# Tuning a nanobody against an HPr domain

An arginine, with its long, positively charged side chain, sits amid a serine-rich strand of our target, an HPr domain-containing protein from Fictibacillus. The binder is a 126-residue nanobody. Structures and binding effects here are all computed, so read each outcome as a prediction.

Target sequence: MKNISSRSYSANGKITAAKAMSILKTAHKYKNKVFISREGMTLPAQQLASLVSFFLTLKEGESFLVIAEGRDADAFLDHLHHQFQ

Starting nanobody: QVQLQESGGGLVQAGGSLRLSCAASGSSFSFVIMGWYRQAPGKEREFVAGILRNGYPLYADSVKGRFTISRDNAKNTVYLQMNSLKPEDTAVYYCAVRVLVRGRGGGGVSDSKQYWGQGTQVTVSS

Predicted complex (target, then binder):
């Protein structure tokens, strides 16, 4: 099924360039369209610099959403969940 | 827990337009993705369009430029304006909303759950 799915995360620790890279690598592997979103800002997860900038401006405890569109959307989100633990 | 009321389907000639509406009740204020899927006979259900709580729209490639999604936050209602309709757009259109639920393990991660409407038929004749 072609689907759109999502999970919400809180920034309860530093999210780093390594995590931004993990999002890009995982998105490429699963061939999904991936977006990252918070209040007032949504961007496609296509460029490392944009993702790093997104994460560097997050405040402690601020929530953000990872959105995946594609056949493997849930699998992508499950894999990414392990990367953020 | 969440109830969805769809309307606006029908029969239209190719090149025509329809507007679908879906009113959601019981939804959370914290976060909702509202959108539309469709299913033609003998095919898989597929994503058509979605709209984030901040108003950011998402479209499947097959409808981009022809369909416009919008929402009215005061009424918890999502709309799909379908222009330049083709016979290939013939399907049952399902409203869907995604709500955050308290997730597995807690700790700053929330899963989401999707609720479905009953569907409304859109038929585009040649």
């Amino acid at each position: 099924m072609k689907n759109i799915s999502s999970r919400s995360y809180s920034a309860n620790g530093k999210i780093t360039a390594a995590k931004a890279m993990s999002i890009l690598k995982t998105a490429h592997k699963y061939k999904n369209k991936v977006f990252i979103s918070r209040e007032g800002m949504t961007l496609p997860a296509q460029q490392l610099a944009s993702l790093v900038s997104f994460f560097l401006t997050l405040k402690e405890g601020e929530s953000f959403l990872v959105i995946a569109e594609g056949r493997d959307a849930d699998a992508f989100l499950d894999h990414l969940h392990h990367q953020f633990q | 827990q969440v109830q969805l009321q769809e309307s606006g389907g029908g029969l239209v000639q190719a090149g025509g337009s329809l507007r679908l509406s879906c009113a959601a009740s019981g939804s959370s204020f914290s976060f909702v993705i509202m959108g539309w899927y469709r299913q033609a006979p003998g095919k898989e259900r597929e994503f058509v369009a979605g709209i984030l709580r901040n108003g950011y729209p998402l479209y499947a490639d097959s409808v981009k430029g022809r369909f416009t999604i919008s929402r009215d936050n005061a009424k918890n209602t999502v709309y799909l304006q379908m222009n330049s309709l083709k016979p290939e757009d013939t399907a049952v259109y399902y409203c869907a909303v995604r709500v955050l639920v308290r997730g597995r393990g807690g700790g700053g991660v929330s899963d989401s759950k999707q609720y479905w409407g009953q569907g409304t038929q859109v038929t585009v004749s040649s």

Numbering runs sequentially along each chain, without an antibody scheme. Each trial mutates the parent sequence, meaning the best nanobody so far.

## Trial 1: F31→D, G108→E

F31 in CDR1 has no lasting contact, while G108 in CDR3 pairs backbones with target S10. Are these mutations tolerated without losing affinity?

Result: Yes, and predicted affinity even improves. Both carry forward. D31 stays clear, E108 keeps the pairing, and binder N54 loses a hydrogen bond to target R38. The contacts don't explain the gain.

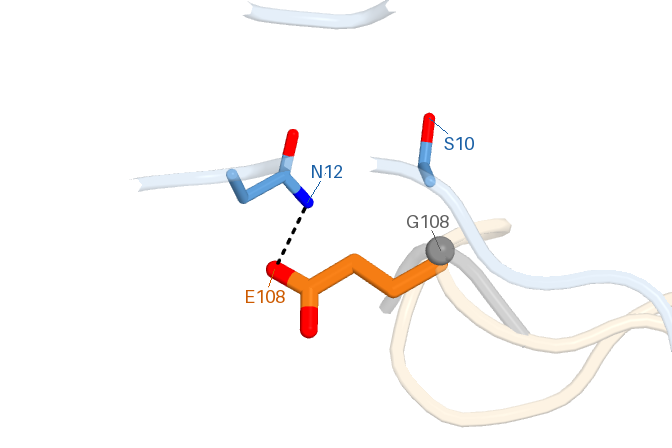
G108→E beside target S10 and N12, with the old side chain gray, the new one orange and the target blue. In every panel, a dashed line is a polar contact in that particular model; the description keeps to bonds found in a majority of the models.

## Trial 2: N54→Q, R104→K, D111→S

N54 in CDR2 hydrogen-bonds to target T42. In CDR3, R104 lies near the like-charged target R7, with which D111 forms a salt bridge. How does binding change?

Result: Predicted binding erodes sharply, and no reliable complex emerges. Serine gives up the salt bridge while lysine keeps the repulsive charge, a plausible cause.

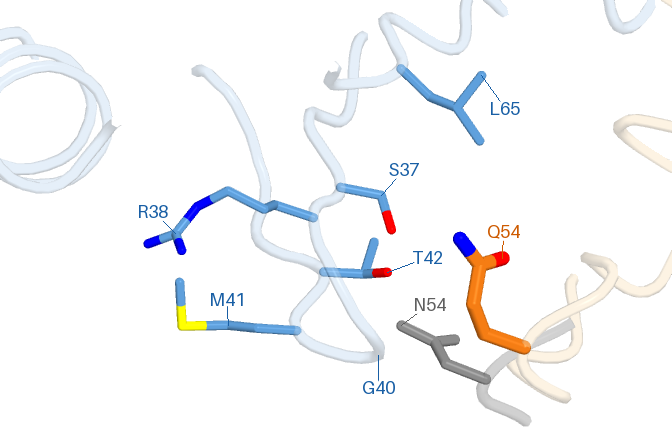
N54→Q among target S37, R38, T42 and their neighbours.

## Trial 3: L52→P, R104→K

L52 in CDR2 rests against target T42 and I67, and R104 sits near target R7. What's the verdict?

Result: Unfavourable, with far weaker predicted binding and an uncertain placement. Proline may distort the backbone and shrink the hydrophobic contact, though R104→K could contribute.

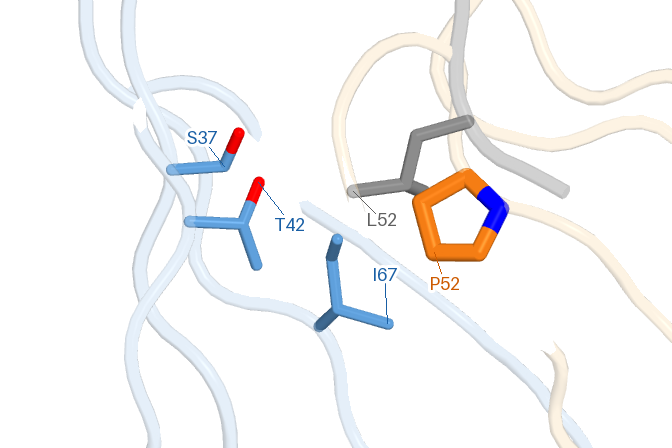
L52→P near target S37, T42 and I67.

## Trial 4: L58→V, V109→S, S112→Y

L58 in CDR2 touches target F35. In CDR3, V109 meets target Y9 and H81, and S112 hydrogen-bonds to target S6. Does binding improve over the parent sequence?

Result: No, predicted binding declines steeply, leaving no trustworthy arrangement. Two hydrophobic side chains shrink and a small polar one turns bulky, so any could be responsible.

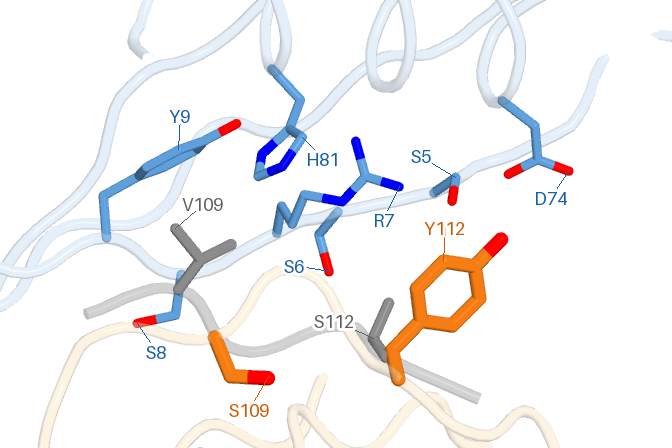
S112→Y and V109→S, laid onto the earlier design's pose, near target S6, Y9 and H81.

## Trial 5: V32→I, R53→Q, Y56→F

V32 in CDR1 touches target L65. In CDR2, R53 has no stable partner and Y56 lies against target F35 and T42. Is this variant a stronger binder?

Result: No, it is predicted to be weaker. I32 still meets target L65, Q53 stays free, and F56 keeps only target T42. Binder L52 loses target T42, and S112 loses a hydrogen bond to target S6. The tyrosine hydroxyl may help seat this loop.

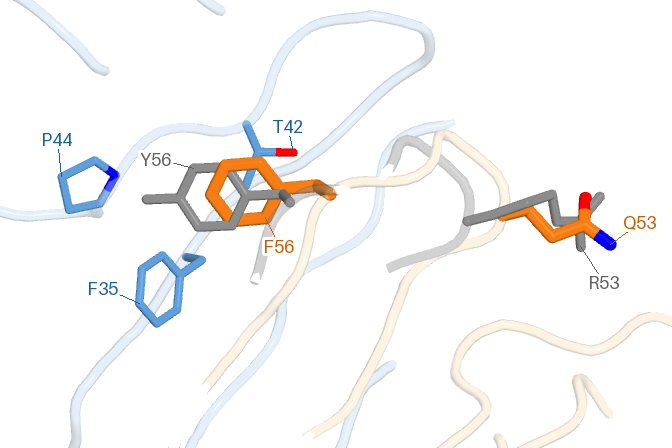
Y56→F and R53→Q near target F35, T42 and P44.

## Trial 6: L52→I, Y56→L, R98→H

L52 and Y56 together cover target F35, T42 and I67. R98 in CDR3 hydrogen-bonds to target I4's backbone and leans on target S5. Does stronger binding follow?

Result: No, modelled binding weakens greatly, with no settled position. Altered hydrophobic shapes or histidine's shorter reach could explain it.

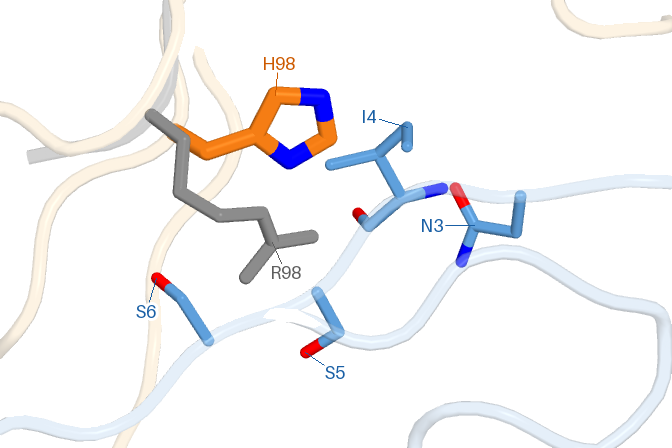
R98→H, laid onto the earlier design's pose, beside target N3 through S6.

## Trial 7: L58→I, Y59→F, R104→F

L58 contacts target F35, its neighbour Y59 grazes target K33 and E69, and R104 lies near target R7. Does affinity survive these mutations?

Result: Yes, and predicted affinity rises greatly. All three join the parent sequence. I58 reaches target I4, F35 and E69, F59's backbone hydrogen-bonds to target K33, and framework F47 gains contact with target N3. F104 has no persistent partner. Fuller packing and relief of charge repulsion may both help, but neither is isolated.

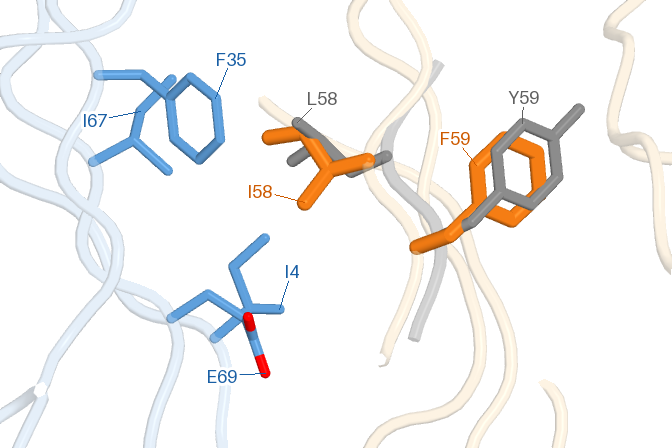
L58→I and Y59→F near target I4, F35, I67 and E69.

## Trial 8: Y56→L, V109→I, S110→N

Y56 covers target F35 and T42, V109 touches target Y9 and H81, and S110 in CDR3 pairs backbones with target S8. What happens to binding?

Result: It erodes severely in the prediction, which finds no dependable fit. Losing the aromatic ring or crowding the paired strand may be responsible.

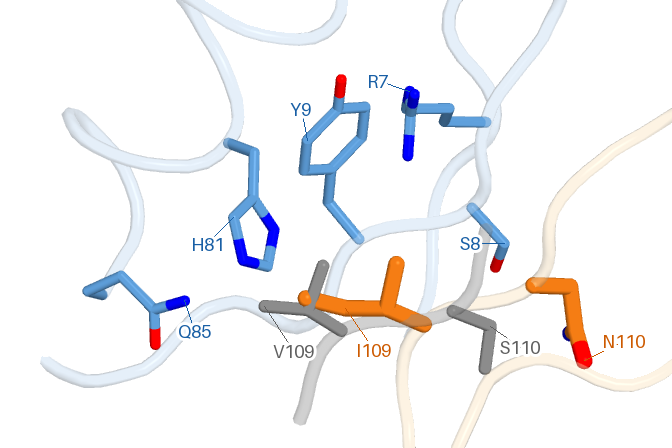
V109→I and S110→N near target S8, Y9 and H81.

## Trial 9: L52→R, G107→D, S112→G

L52 contacts target T42 and I67. G107 in CDR3 brushes target S10, and S112 hydrogen-bonds to target S6. What's the verdict here?

Result: Unfavourable, with much weaker expected binding and no convincing complex. Arginine probably suits the hydrophobic contact poorly, and glycine lacks serine's hydroxyl.

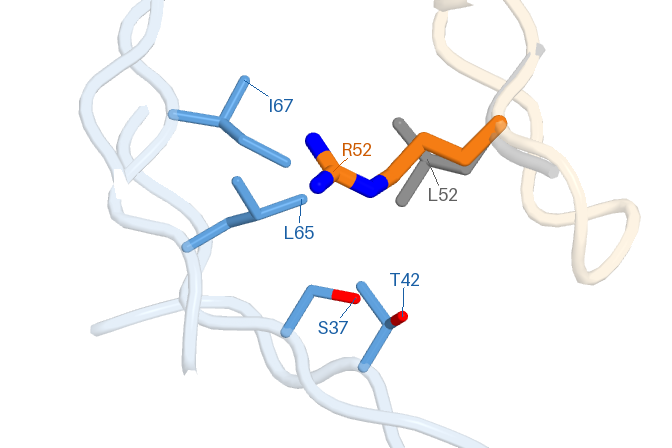
L52→R, laid onto the earlier design's pose, near target T42, L65 and I67.

## Trial 10: V109→R, S110→D, S112→E

V109 meets target Y9 and H81, while S110 and S112 hydrogen-bond to target S8 and S6, respectively. Is binding better than the parent sequence's?

Result: No, predicted binding declines. R109 forms a salt bridge with target D78 but presses against the like-charged target R7. D110 and E112 hydrogen-bond to target S8 and S6. However, backbone pairing with target S8 and S10 disappears, as does binder D111's salt bridge. The new contacts apparently cannot replace these.

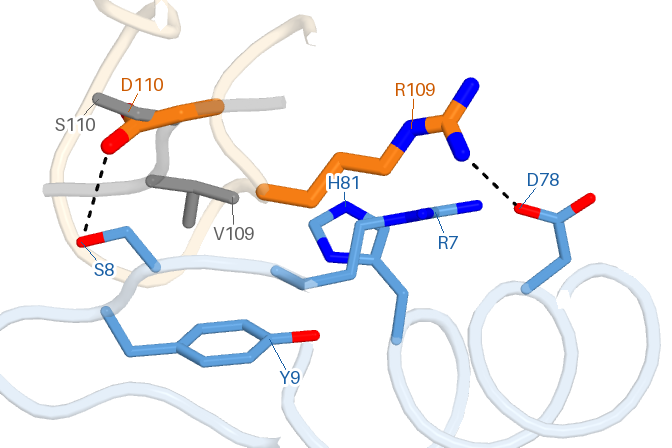
V109→R and S110→D near target R7, S8 and D78.

## Trial 11: S110→N, S112→I

These serines hold target S8 and S6 along the strand. Does this variant bind more strongly?

Result: No, it is predicted to be far weaker, and its placement is unresolved. Isoleucine cannot make a side-chain hydrogen bond, and either larger residue might disturb the pairing.

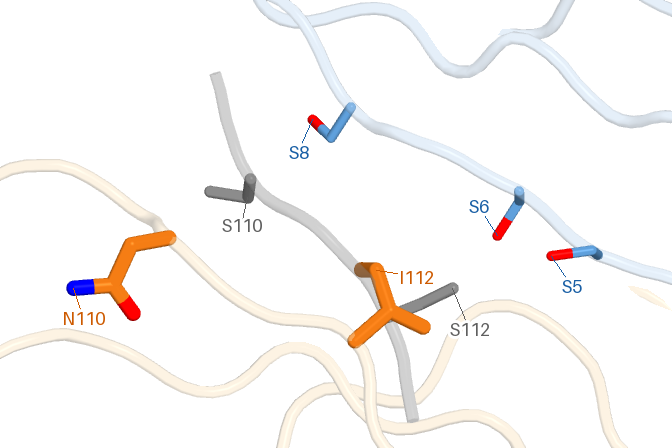
S112→I and S110→N, laid onto the earlier design's pose, beside target S5, S6 and S8.

## Trial 12: E108→S, S112→Y

In this parent sequence, E108 pairs with target S10 and also hydrogen-bonds to target N12. S112 holds target S6. Do the mutations strengthen binding?

Result: No, computed binding weakens sharply. S108 only skims target S8, Y9 and H81, while Y112 bonds to target S8's backbone. Binder R98 switches from target I4 to S6, and binder L100 and V109 lose target S8 and Y9, respectively. CDR3 seems to slip out of register.

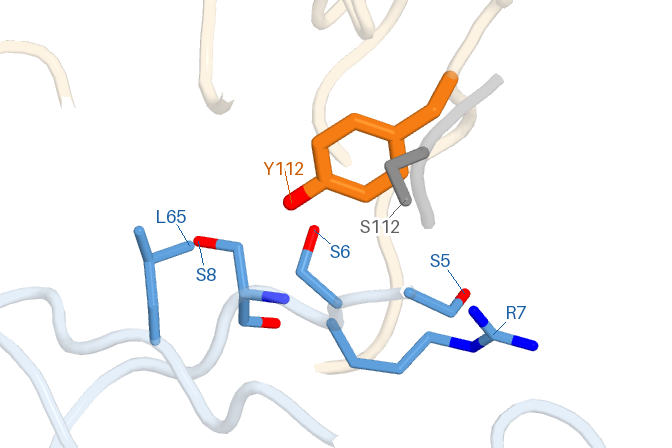
S112→Y near target S5 through S8 and L65.

## Trial 13: I58→V, R98→L, S112→A

I58 touches target I4, F35 and E69. R98 hydrogen-bonds to target I4 and S5, and S112 to target S6. Is the trio tolerated?

Result: No, much predicted affinity is lost, and no credible complex forms. Trimming the packing while removing polar groups likely leaves too little grip.

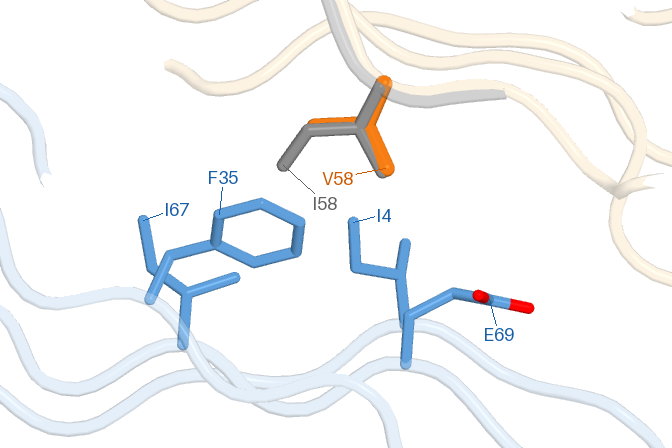
I58→V, laid onto the earlier design's pose, near target I4, F35, I67 and E69.

## Trial 14: Y56→T, I58→L, S110→E

Y56 and I58 share target F35, and S110 pairs with target S8. How does binding respond?

Result: Modelled binding erodes badly, with the docking left uncertain. Threonine offers less surface than tyrosine, and leucine may undo isoleucine's fit. Glutamate's part is unclear.

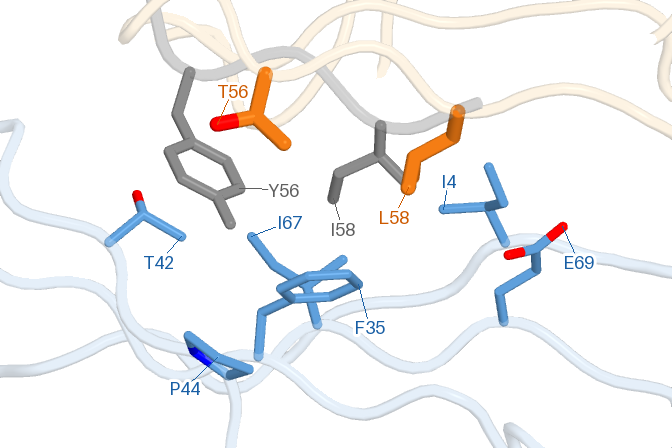
I58→L and Y56→T near target I4, F35 and T42.

## Trial 15: S110→D, D111→A

S110 pairs backbones with target S8, and D111 forms the salt bridge to target R7. What's the verdict on moving the charge?

Result: Unfavourable, with weaker predicted binding. D110 keeps the pairing, but A111 only brushes target S6 and R7. The acid apparently needs to sit at 111, since neighbouring side chains on a strand point opposite ways.

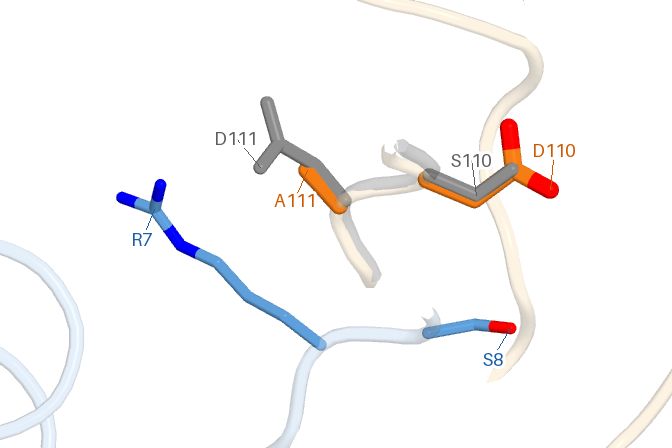
S110→D and D111→A beside target R7 and S8.

## Trial 16: R98→H, V109→T

R98 hydrogen-bonds to target I4 and S5, while V109 rests against target Y9 and H81. Does binding improve?

Result: No, predicted binding falls a long way. H98 touches target S5 but bonds to target S6 instead, and T109 keeps only target H81. Binder V32 loses target L65, while binder W116 gains target M1. Shorter reach and added polarity may shift the interface.

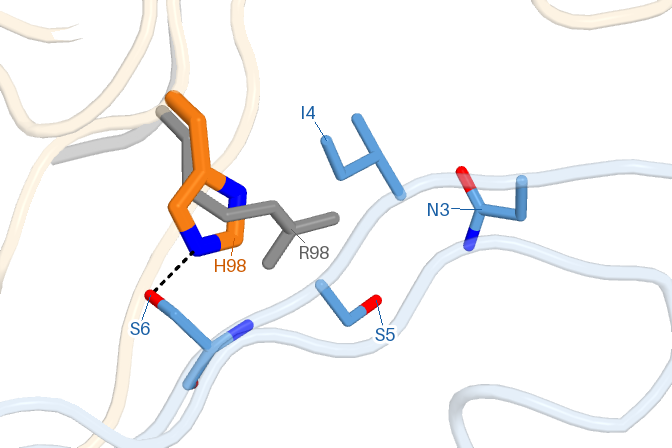
R98→H beside target N3 through S6.

## What this target wants

The best design comes from trial 7. It carries F31→D, L58→I, Y59→F, R104→F and G108→E, and is predicted to bind far better than the start, with a confidently modelled interface.

Final nanobody: QVQLQESGGGLVQAGGSLRLSCAASGSSFSDVIMGWYRQAPGKEREFVAGILRNGYPIFADSVKGRFTISRDNAKNTVYLQMNSLKPEDTAVYYCAVRVLVRGFGGGEVSDSKQYWGQGTQVTVSS

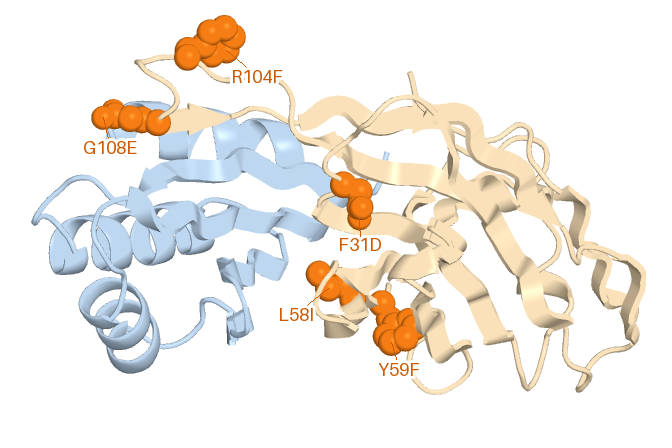
The final complex, with the target pale blue, the binder pale orange and side chains that differ from the start as orange spheres.

Because mutations come in groups, preferences at single positions are inferences. The predictions favor a CDR3 that runs along the target's strand, pairing backbones at binder positions 108 and 110. They favor small serines at 110 and 112, hydrophobic V109 against target Y9 and H81, acidic D111 facing target R7, and the long R98 reaching target I4 and S5.

In CDR2, they favor L52, aromatic Y56 and branched I58 over the patch formed by target I4, F35, T42 and I67. The framework, never mutated here, adds Y37 and F47 against target N3 and I4, plus salt bridges from binder E44 and D61 to target R71 and K33.

The predictions argue against positive charge near target R7, bulk at binder position 112, and smaller or charged replacements over the hydrophobic patch.